# Fitting an antibody to a charged and oily surface

How do you grip a surface where oily side chains sit right beside charges of both signs? A binder has to cover the hydrocarbon without leaving a charge buried and unpaired. That is the problem posed by our target, a carrier domain-containing protein from Acetobacteraceae.

Target sequence: MLQLAAIPSIPHLPRLRTVLCDVLGVPHAKASLDLDLAEALACDEHDRHEVVVAMDVHYGIAVRDDEVEACETIADILRLVAAKHAQERRLYN

Starting antibody Fv: VH: EVQLVESGGGLVQPGKSLKLSCEASGFTFDDYNMHWVRQAPGRGLESVAYISDDGSSTKYADAVKGRFTVSRDNAKNLLFLQMNILKSEDTAMYYCARDPLGLEYWGQGTMVTVSS VL: DIQMTQSPSSLPASLGDRVTINCQASQDIRRNLNWYQQKPGKAPKLLIYYTNVLADGVPSRFSGSGSGRDSSFTISSLESEDIGSYYCQQDRRRPLTFGPGTKLEIK

Structure prediction before any mutation:
């Protein structure tokens, strides 16, 4: 019998960006994709871990702390999350 | 769905100016960074200009810095490339493209020929 | 700017061959490496992003690997429709930069 558990849809790019801004504490300003996590947002190890937790909680995507550490910008996190989502879709196809 | 359409290319003399446009549709334009990429006949791909989603940040290839200006009108879903002081080595097909998950969407290109 | 190189520049191959194209960056680009195919007269087509993620609709015979400064692209079994030019491109730093390209030819 096929498993019927749906893989959560990754939200439209703007929604994922909004979730990341909320997690990282970027108030009201629309964060540029180029925004540097360390220099502009003072994003530390704890903040990066909160991204890992948020991806699991909101989307069921398993992202490792060291993978988020390798990200320098919000765009990098979007690429990582999209890559993980694509990987999980392949497993269920 | 997602479409990018370039226009404004043509034949121009060296030293003259030309303005290219790219019209975007099928997506929320102001959520994405945009790029101009060119390809001279028989040559490889060269990134020319970058502009951030809100227009606040731009970057240029060294070969065009000081001569080309990228801009965008987010209310009209338009991307522009103002090309001044054109040189024969600027002869190329010019594409607009959308990031950040690779350059997944490209326009058809508009040809710019700089010749006497 | 980050300089990108590719090898080989021209690659004659036979149908069914395993084909590998290498790409090097002048500095660490982590996994920020994309691959494009271009056919004559056409806009480039994204095949792979983030080192090894196939773009939608791309056949599984295409693959990518690498990290840091070194990346590679492989076609497991060459088909006639794979003729064209292949470009690597980094998106770690702006401006985005492309490798010089590899022209894949059937011999």
């Amino acid at each position: 019998m096929l498993q019927l558990a749906a893989i959560p849809s990754i939200p439209h790019l703007p929604r994922l960006r909004t979730v990341l801004c909320d997690v990282l504490g970027v108030p009201h300003a629309k964060a540029s994709l180029d925004l540097d996590l360390a220099e502009a947002l003072a994003c530390d190890e704890h903040d990066r871990h909160e991204v890992v937790v948020a991806m699991d909680v909101h989307y069921g995507i398993a992202v490792r702390d060291d993978e988020v550490e390798a990200c320098e910008t919000i765009a990098d996190i979007l690429r990582l999350v999209a890559a993980k989502h694509a990987q999980e879709r392949r497993l269920y196809n | 769905e997602v479409q990018l359409v370039e226009s404004g290319g043509g034949l121009v003399q060296p030293g003259k100016s030309l303005k290219l446009s790219c019209e975007a549709s099928g997506f929320t334009f102001d959520d994405y960074n945009m790029h101009w990429v060119r390809q001279a006949p028989g040559r490889g791909l060269e990134s020319v200009a970058y502009i951030s989603d809100d227009g606040s940040s731009t970057k240029y290839a060294d070969a065009v810095k000081g001569r080309f200006t990228v801009s965008r009108d987010n209310a009209k879903n338009l991307l522009f490339l103002q090309m001044n002081i054109l040189k024969s080595e600027d002869t190329a097909m010019y594409y607009c493209a959308r990031d950040p998950l690779g350059l997944e969407y490209w326009g058809q290109g508009t040809m710019v020929t700089v010749s006497s | 700017d980050i300089q990108m190189t590719q090898s080989p520049s021209s690659l004659p191959a036979s149908l069914g061959d395993r084909v590998t194209i290498n790409c090097q960056a002048s500095q660490d680009i982590r996994r920020n490496l994309n691959w494009y195919q271009q056919k004559p007269g056409k806009a480039p087509k994204l095949l792979i992003y983030y080192t090894n993620v196939l773009a939608d609709g791309v056949p599984s015979r295409f693959s990518g690997s690498g990290s840091g400064r070194d990346s590679s692209f492989t076609i497991s079994s060459l088909e006639s429709e794979d003729i064209g030019s292949y470009y690597c491109q980094q998106d770690r730093r702006r401006p985005l930069t492309f490798g010089p390209g590899t022209k894949l030819e059937i011999k």

Every structure here is predicted, and every verdict on binding is computed from those structures, not measured. H: and L: mark the antibody's heavy and light chains, each numbered sequentially; residues without a prefix belong to the target.

At the start, the heavy chain meets Leu13 and Arg17 on one helix and the loop holding Leu33 and Asp34. The light chain meets Glu72 and the helix running through Arg79 and Ala83.

## Arg79 and the Leu33 loop

We begin with lysine in place of L:Asp91, in CDR-L3. Here's the takeaway: predicted binding deteriorates sharply. The aspartate lies against Arg79 and forms a salt bridge with it, while the variant has no reliable pose. Facing an arginine with another positive charge probably turns attraction into repulsion.

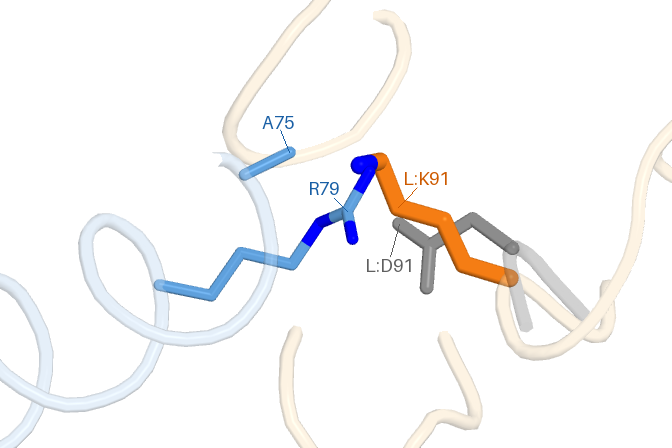
Lysine in place of L:Asp91 near Ala75 and Arg79, overlaid on the earlier pose, with the old side chain gray, the new one orange and target residues blue. The close-ups each come from a single predicted structure, whose polar contacts are dashed; only those that persist from model to model count as bonds in the text.

Tyrosine in place of H:Asn33, in CDR-H1, yields a looser predicted binder. Both residues touch Leu33, but tyrosine trades a hydrogen bond to Asp34 for one to the Leu33 backbone. Light-chain contacts rearrange too, so perhaps the rigid ring is awkward to accommodate.

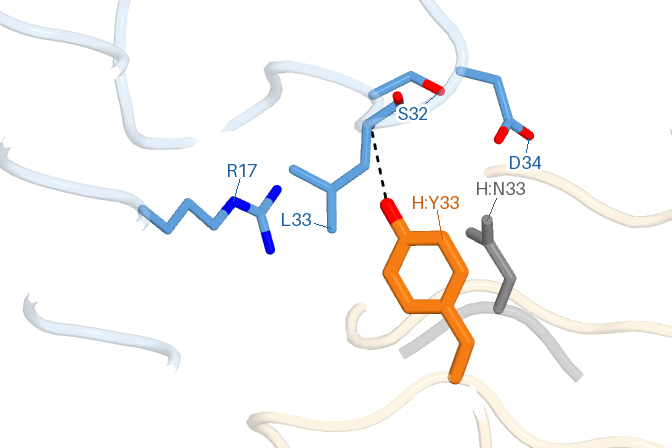
Tyrosine in place of H:Asn33, with Arg17, Ser32, Leu33 and Asp34.

If we put valine in place of H:Asp30, alanine in place of H:Pro100 and serine in place of L:Tyr49, predicted binding goes down steeply. No convincing pose emerges. Of the original residues, only the CDR-H3 proline makes substantial contact, resting on Leu13 and Leu33 while its backbone hydrogen-bonds to Arg79. Shrinking it may leave those leucines uncovered, but this round cannot separate the mutations.

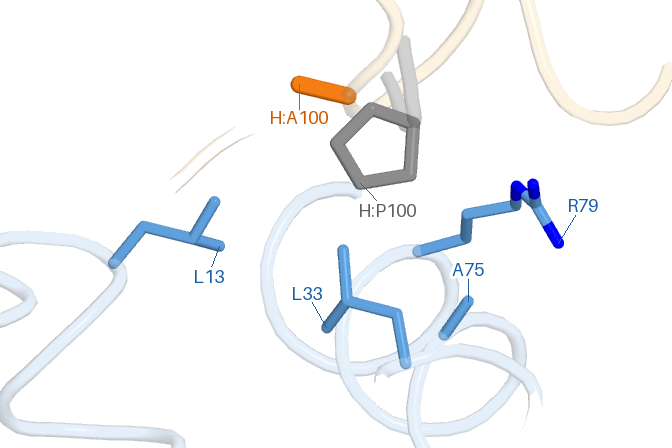
Alanine in place of H:Pro100, overlaid on the earlier pose, with Leu13, Leu33, Ala75 and Arg79.

Compared with the best design so far, the binder with phenylalanine in place of H:Tyr32 shows a gain in predicted affinity. Tyrosine leans on Leu13, whereas phenylalanine, lacking only the hydroxyl, makes no steady contact. The contacts do not explain this gain. We carry H:Phe32 forward.

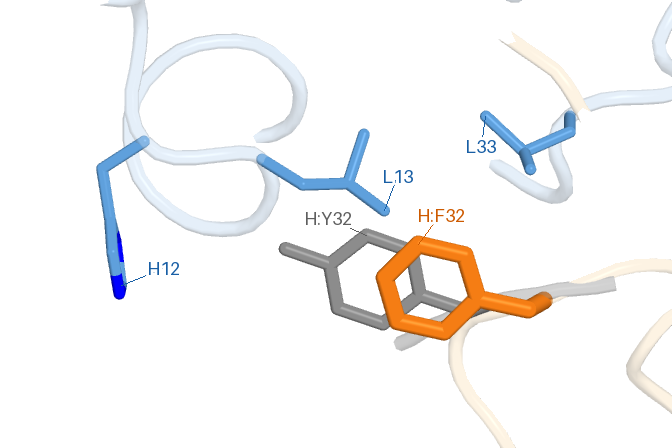
Phenylalanine in place of H:Tyr32, with His12, Leu13 and Leu33.

## The acidic patches and the Arg79 helix

With proline in place of H:Tyr50 and asparagine in place of L:Arg92, the modelled hold is far looser. The tyrosine hydrogen-bonds to Asp34; the arginine pairs with Glu72 and Asp76 and bonds to the Ala70 backbone. Proline makes no lasting contact, and asparagine lands on Asp65 in a different pose. Removing partners for two acidic patches at once plausibly unseats the antibody.

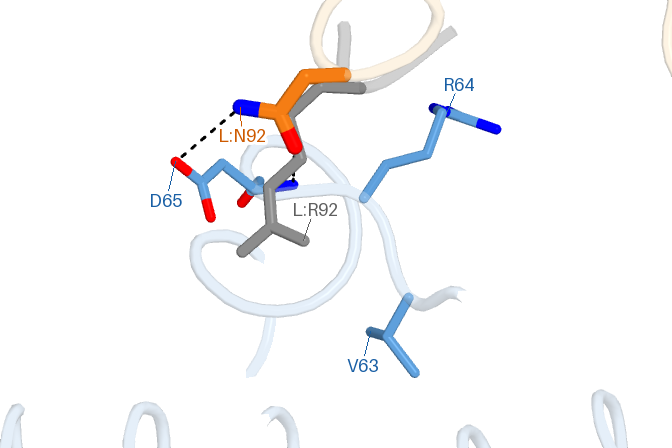
Asparagine in place of L:Arg92, with Val63, Arg64 and Asp65 and the old binder overlaid on the new pose.

Now set serine in place of H:Asp53 and tryptophan in place of both H:Ser57 and L:Tyr50 against the best design so far: the predicted advantage goes to the existing design. The salt bridge from H:Asp53 to Arg17 disappears, and H:Trp57 finds no steady partner. L:Trp50 keeps Arg79 but exchanges Leu80 and Ala83 for Cys71 and Asp76. Either the lost charge pair or the relocated ring could be responsible.

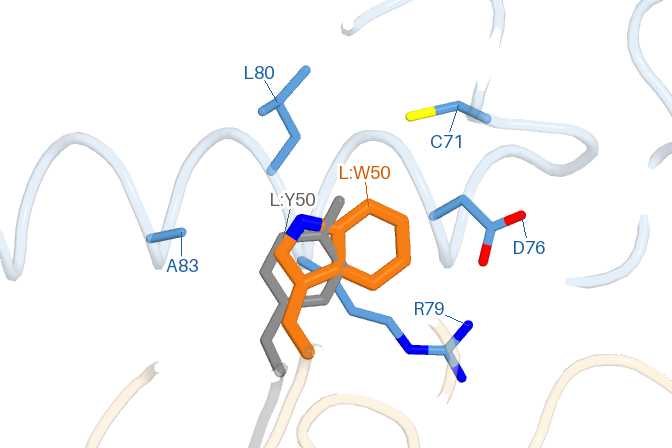
Tryptophan in place of L:Tyr50, with Cys71, Asp76, Arg79, Leu80 and Ala83.

Next come glutamate in place of L:Tyr49, glycine in place of L:Leu54 and leucine in place of L:Asp91. The takeaway is a severe drop in predicted binding, with no dependable pose. The first two original residues only graze Ala82 and Arg90. Suspicion therefore falls on the leucine, which cannot balance the charge of Arg79, though it is not tested alone.

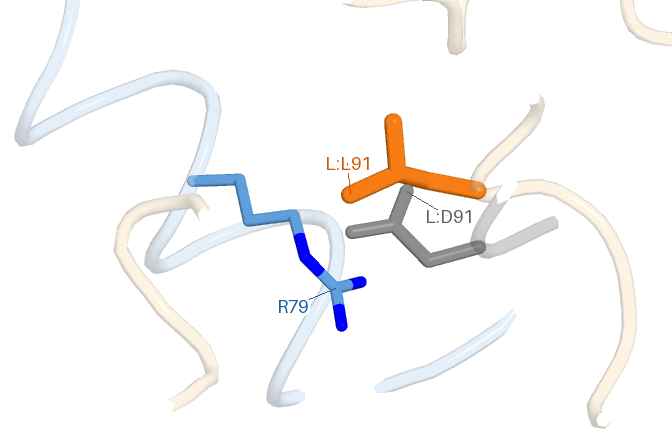
Leucine in place of L:Asp91, with Arg79.

## The heavy-chain loops

Methionine in place of H:Asn33, together with tyrosine in place of H:Leu101, yields a tighter predicted binder. Methionine keeps Leu33 and gives up the Asp34 hydrogen bond, so that bond appears dispensable; a flexible chain may fit here better than the ring we tried earlier. At H:101, contact moves from Arg79 and Ala82 to Ile10, Leu78 and Ala82. The pose shifts, letting H:Asp99 pair with Arg79 and H:Ser57 bond to Asp34. We keep both mutations, without knowing their separate shares.

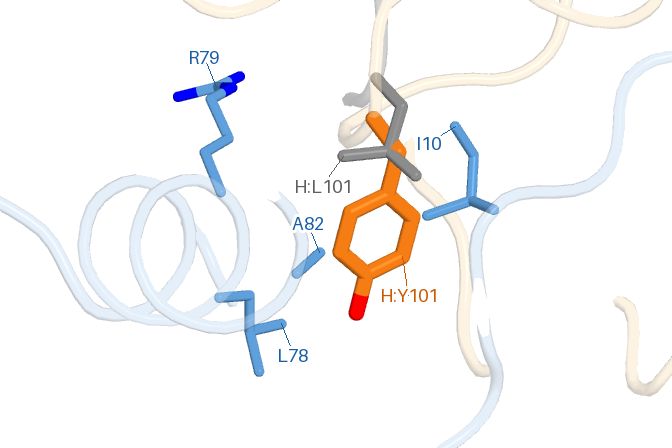
Tyrosine in place of H:Leu101, with Ile10, Leu78, Arg79 and Ala82.

If aspartate goes in place of H:Ser57, in CDR-H2, predicted binding falls a long way. The serine's new hydrogen bond to Asp34 vanishes, as do hydrogen bonds from other residues to Arg17 and Ser32. A carboxylate this near Asp34 probably repels it and disturbs the neighbors.

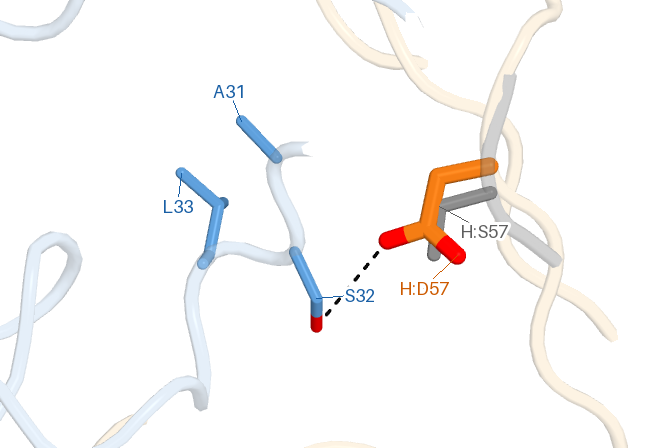
Aspartate in place of H:Ser57, with Ala31, Ser32 and Leu33 and the old binder overlaid on the new pose.

The binder with isoleucine in place of H:Pro100, leucine in place of H:Tyr101 and alanine in place of L:Val53 shows higher predicted affinity than the best design so far. Proline by now covers only Leu33; isoleucine reaches Leu13, Leu33 and Leu78 and retains the backbone bond to Arg79. The restored leucine meets Leu13, Arg79 and Ala82, while alanine keeps Ala83 and releases Gln87. Fuller coverage of the leucine cluster may outweigh the loss of H:Asp31's bonds to Arg17. All three mutations go forward as a set.

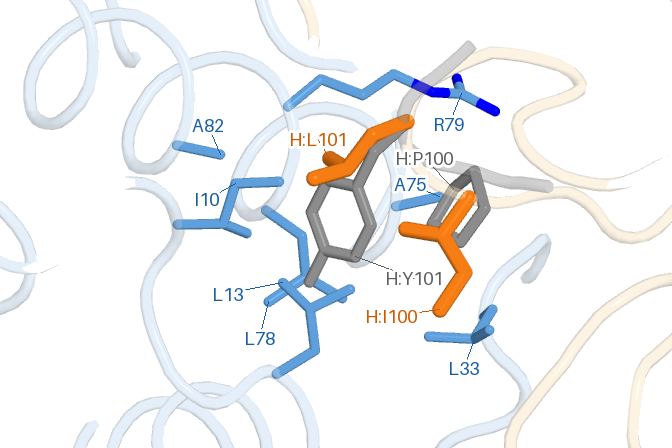
Isoleucine in place of H:Pro100 and leucine in place of H:Tyr101, with Ile10, Leu13, Leu33, Ala75, Leu78, Arg79 and Ala82.

## Around Arg79 and the rim

With tryptophan in place of H:Tyr50 and asparagine in place of L:Asp91, the computed grip is looser. Tryptophan touches Asp34 without the tyrosine's hydrogen bond. Neutral asparagine only brushes Arg79, which loses its salt bridges to both L:Asp91 and H:Asp99. This again suggests that Arg79 needs a countercharge, although the tryptophan may share the cost.

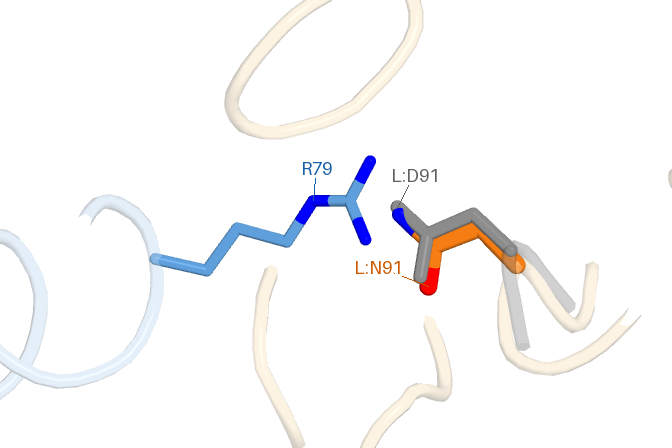
Asparagine in place of L:Asp91, with Arg79.

Tyrosine in place of H:Phe32, lysine in place of H:Ser56 and methionine in place of L:Ala55, versus the best design so far: roughly a predicted tie. Neither new heavy-chain residue holds the target. Methionine adds contact with Ile10, but the salt bridges from H:Asp99 to Arg79 and L:Arg92 to Asp76 go. Gains and losses may cancel, and we keep none of these mutations.

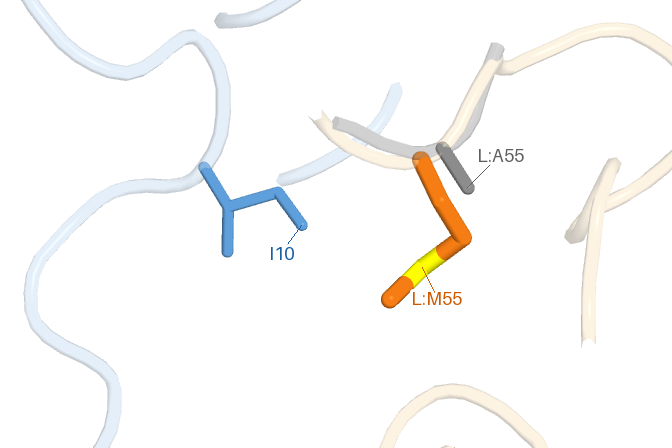
Methionine in place of L:Ala55, with Ile10.

For tyrosine in place of L:Leu96, in CDR-L3, the takeaway is that predicted binding holds about steady. Leucine has no regular contact, whereas tyrosine hydrogen-bonds to Arg79, and L:Arg94 gains a salt bridge to Asp34. Polar contacts must pay for displacing water, which may be why these add so little. The leucine stays.

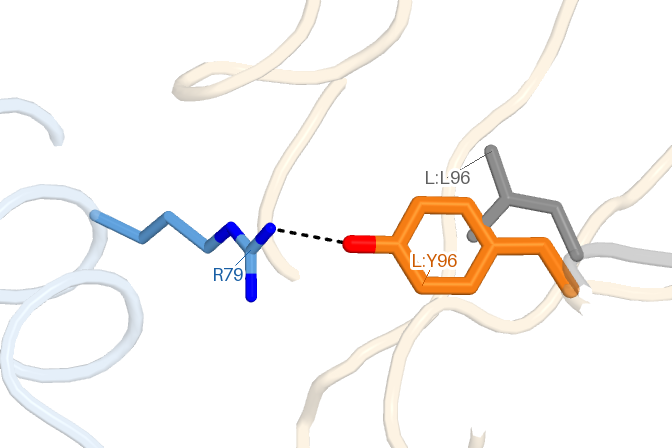
Tyrosine in place of L:Leu96, with Arg79.

Alanine in place of H:Ser56, phenylalanine in place of L:Tyr49 and glutamate in place of L:Asp91 yield a binder predicted to roughly match the best design so far. The serine hardly touches the target anyway. Phenylalanine, in the framework, gives up a hydrogen bond to the Ala82 backbone but still covers Ala82 and Ala83 and adds Ile10. Glutamate preserves the salt bridge to Arg79, suggesting that charge matters more than length. None is carried forward.

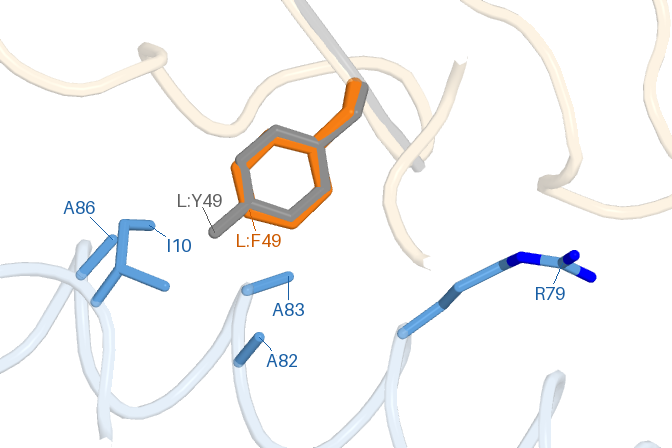
Phenylalanine in place of L:Tyr49, with Ile10, Arg79, Ala82, Ala83 and Ala86.

If we put threonine in place of L:Tyr50, lysine in place of L:Asp56 and glutamate in place of L:Asp91, predicted binding plunges. No trustworthy pose remains. Since the glutamate was tolerated in the previous round, the likelier causes lie in CDR-L2: threonine is too small to span Arg79, Leu80 and Ala83 as the ring does, and lysine replaces an aspartate bonded to Ser9.

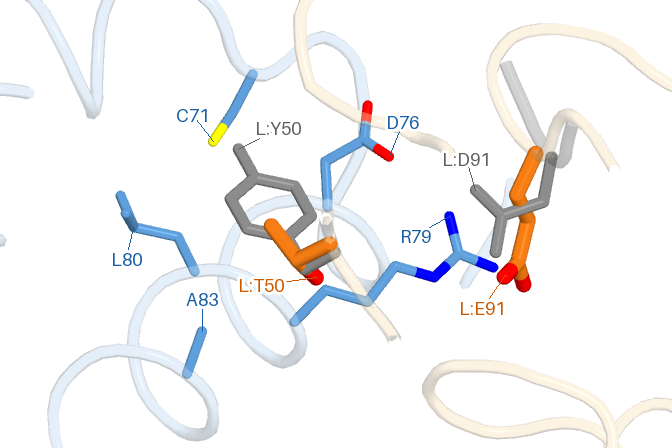
Threonine in place of L:Tyr50 and glutamate in place of L:Asp91, overlaid on the earlier pose, with Cys71, Asp76, Arg79, Leu80 and Ala83.

## What this surface asks for

The best design overall carries H:Phe32, H:Met33, H:Ile100 and L:Ala53, with H:Leu101 back as it began. It is predicted to bind far better than the start, with a confidently modelled interface.

Final sequence: VH: EVQLVESGGGLVQPGKSLKLSCEASGFTFDDFMMHWVRQAPGRGLESVAYISDDGSSTKYADAVKGRFTVSRDNAKNLLFLQMNILKSEDTAMYYCARDILGLEYWGQGTMVTVSS VL: DIQMTQSPSSLPASLGDRVTINCQASQDIRRNLNWYQQKPGKAPKLLIYYTNALADGVPSRFSGSGSGRDSSFTISSLESEDIGSYYCQQDRRRPLTFGPGTKLEIK

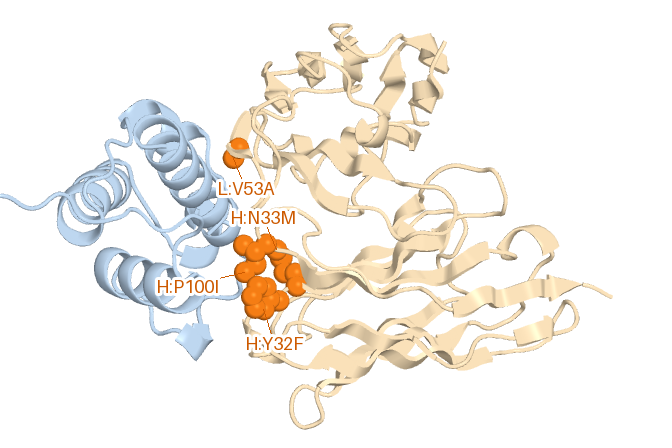
The final complex, with the target pale blue, the binder pale orange and side chains that differ from the start as orange spheres.

The predictions favor an acid at L:91 facing Arg79, supported by H:Asp99. Beside that pair, they favor aliphatic side chains at H:33, H:100 and H:101 over Leu13, Leu33 and Leu78, and aromatic rings at L:49 and L:50 along the Ala83 helix. Around the edges, the preferred design matches H:Asp53 to Arg17, H:Tyr50 to Asp34, and L:Arg92 to Glu72 and Asp76. Many of these preferences rest on combined mutations and remain inferences.

The predictions argue against a positive or neutral residue at L:91, an acid at H:57 near Asp34, tyrosine at H:33, and shrinking the side chains that cover the oily patches.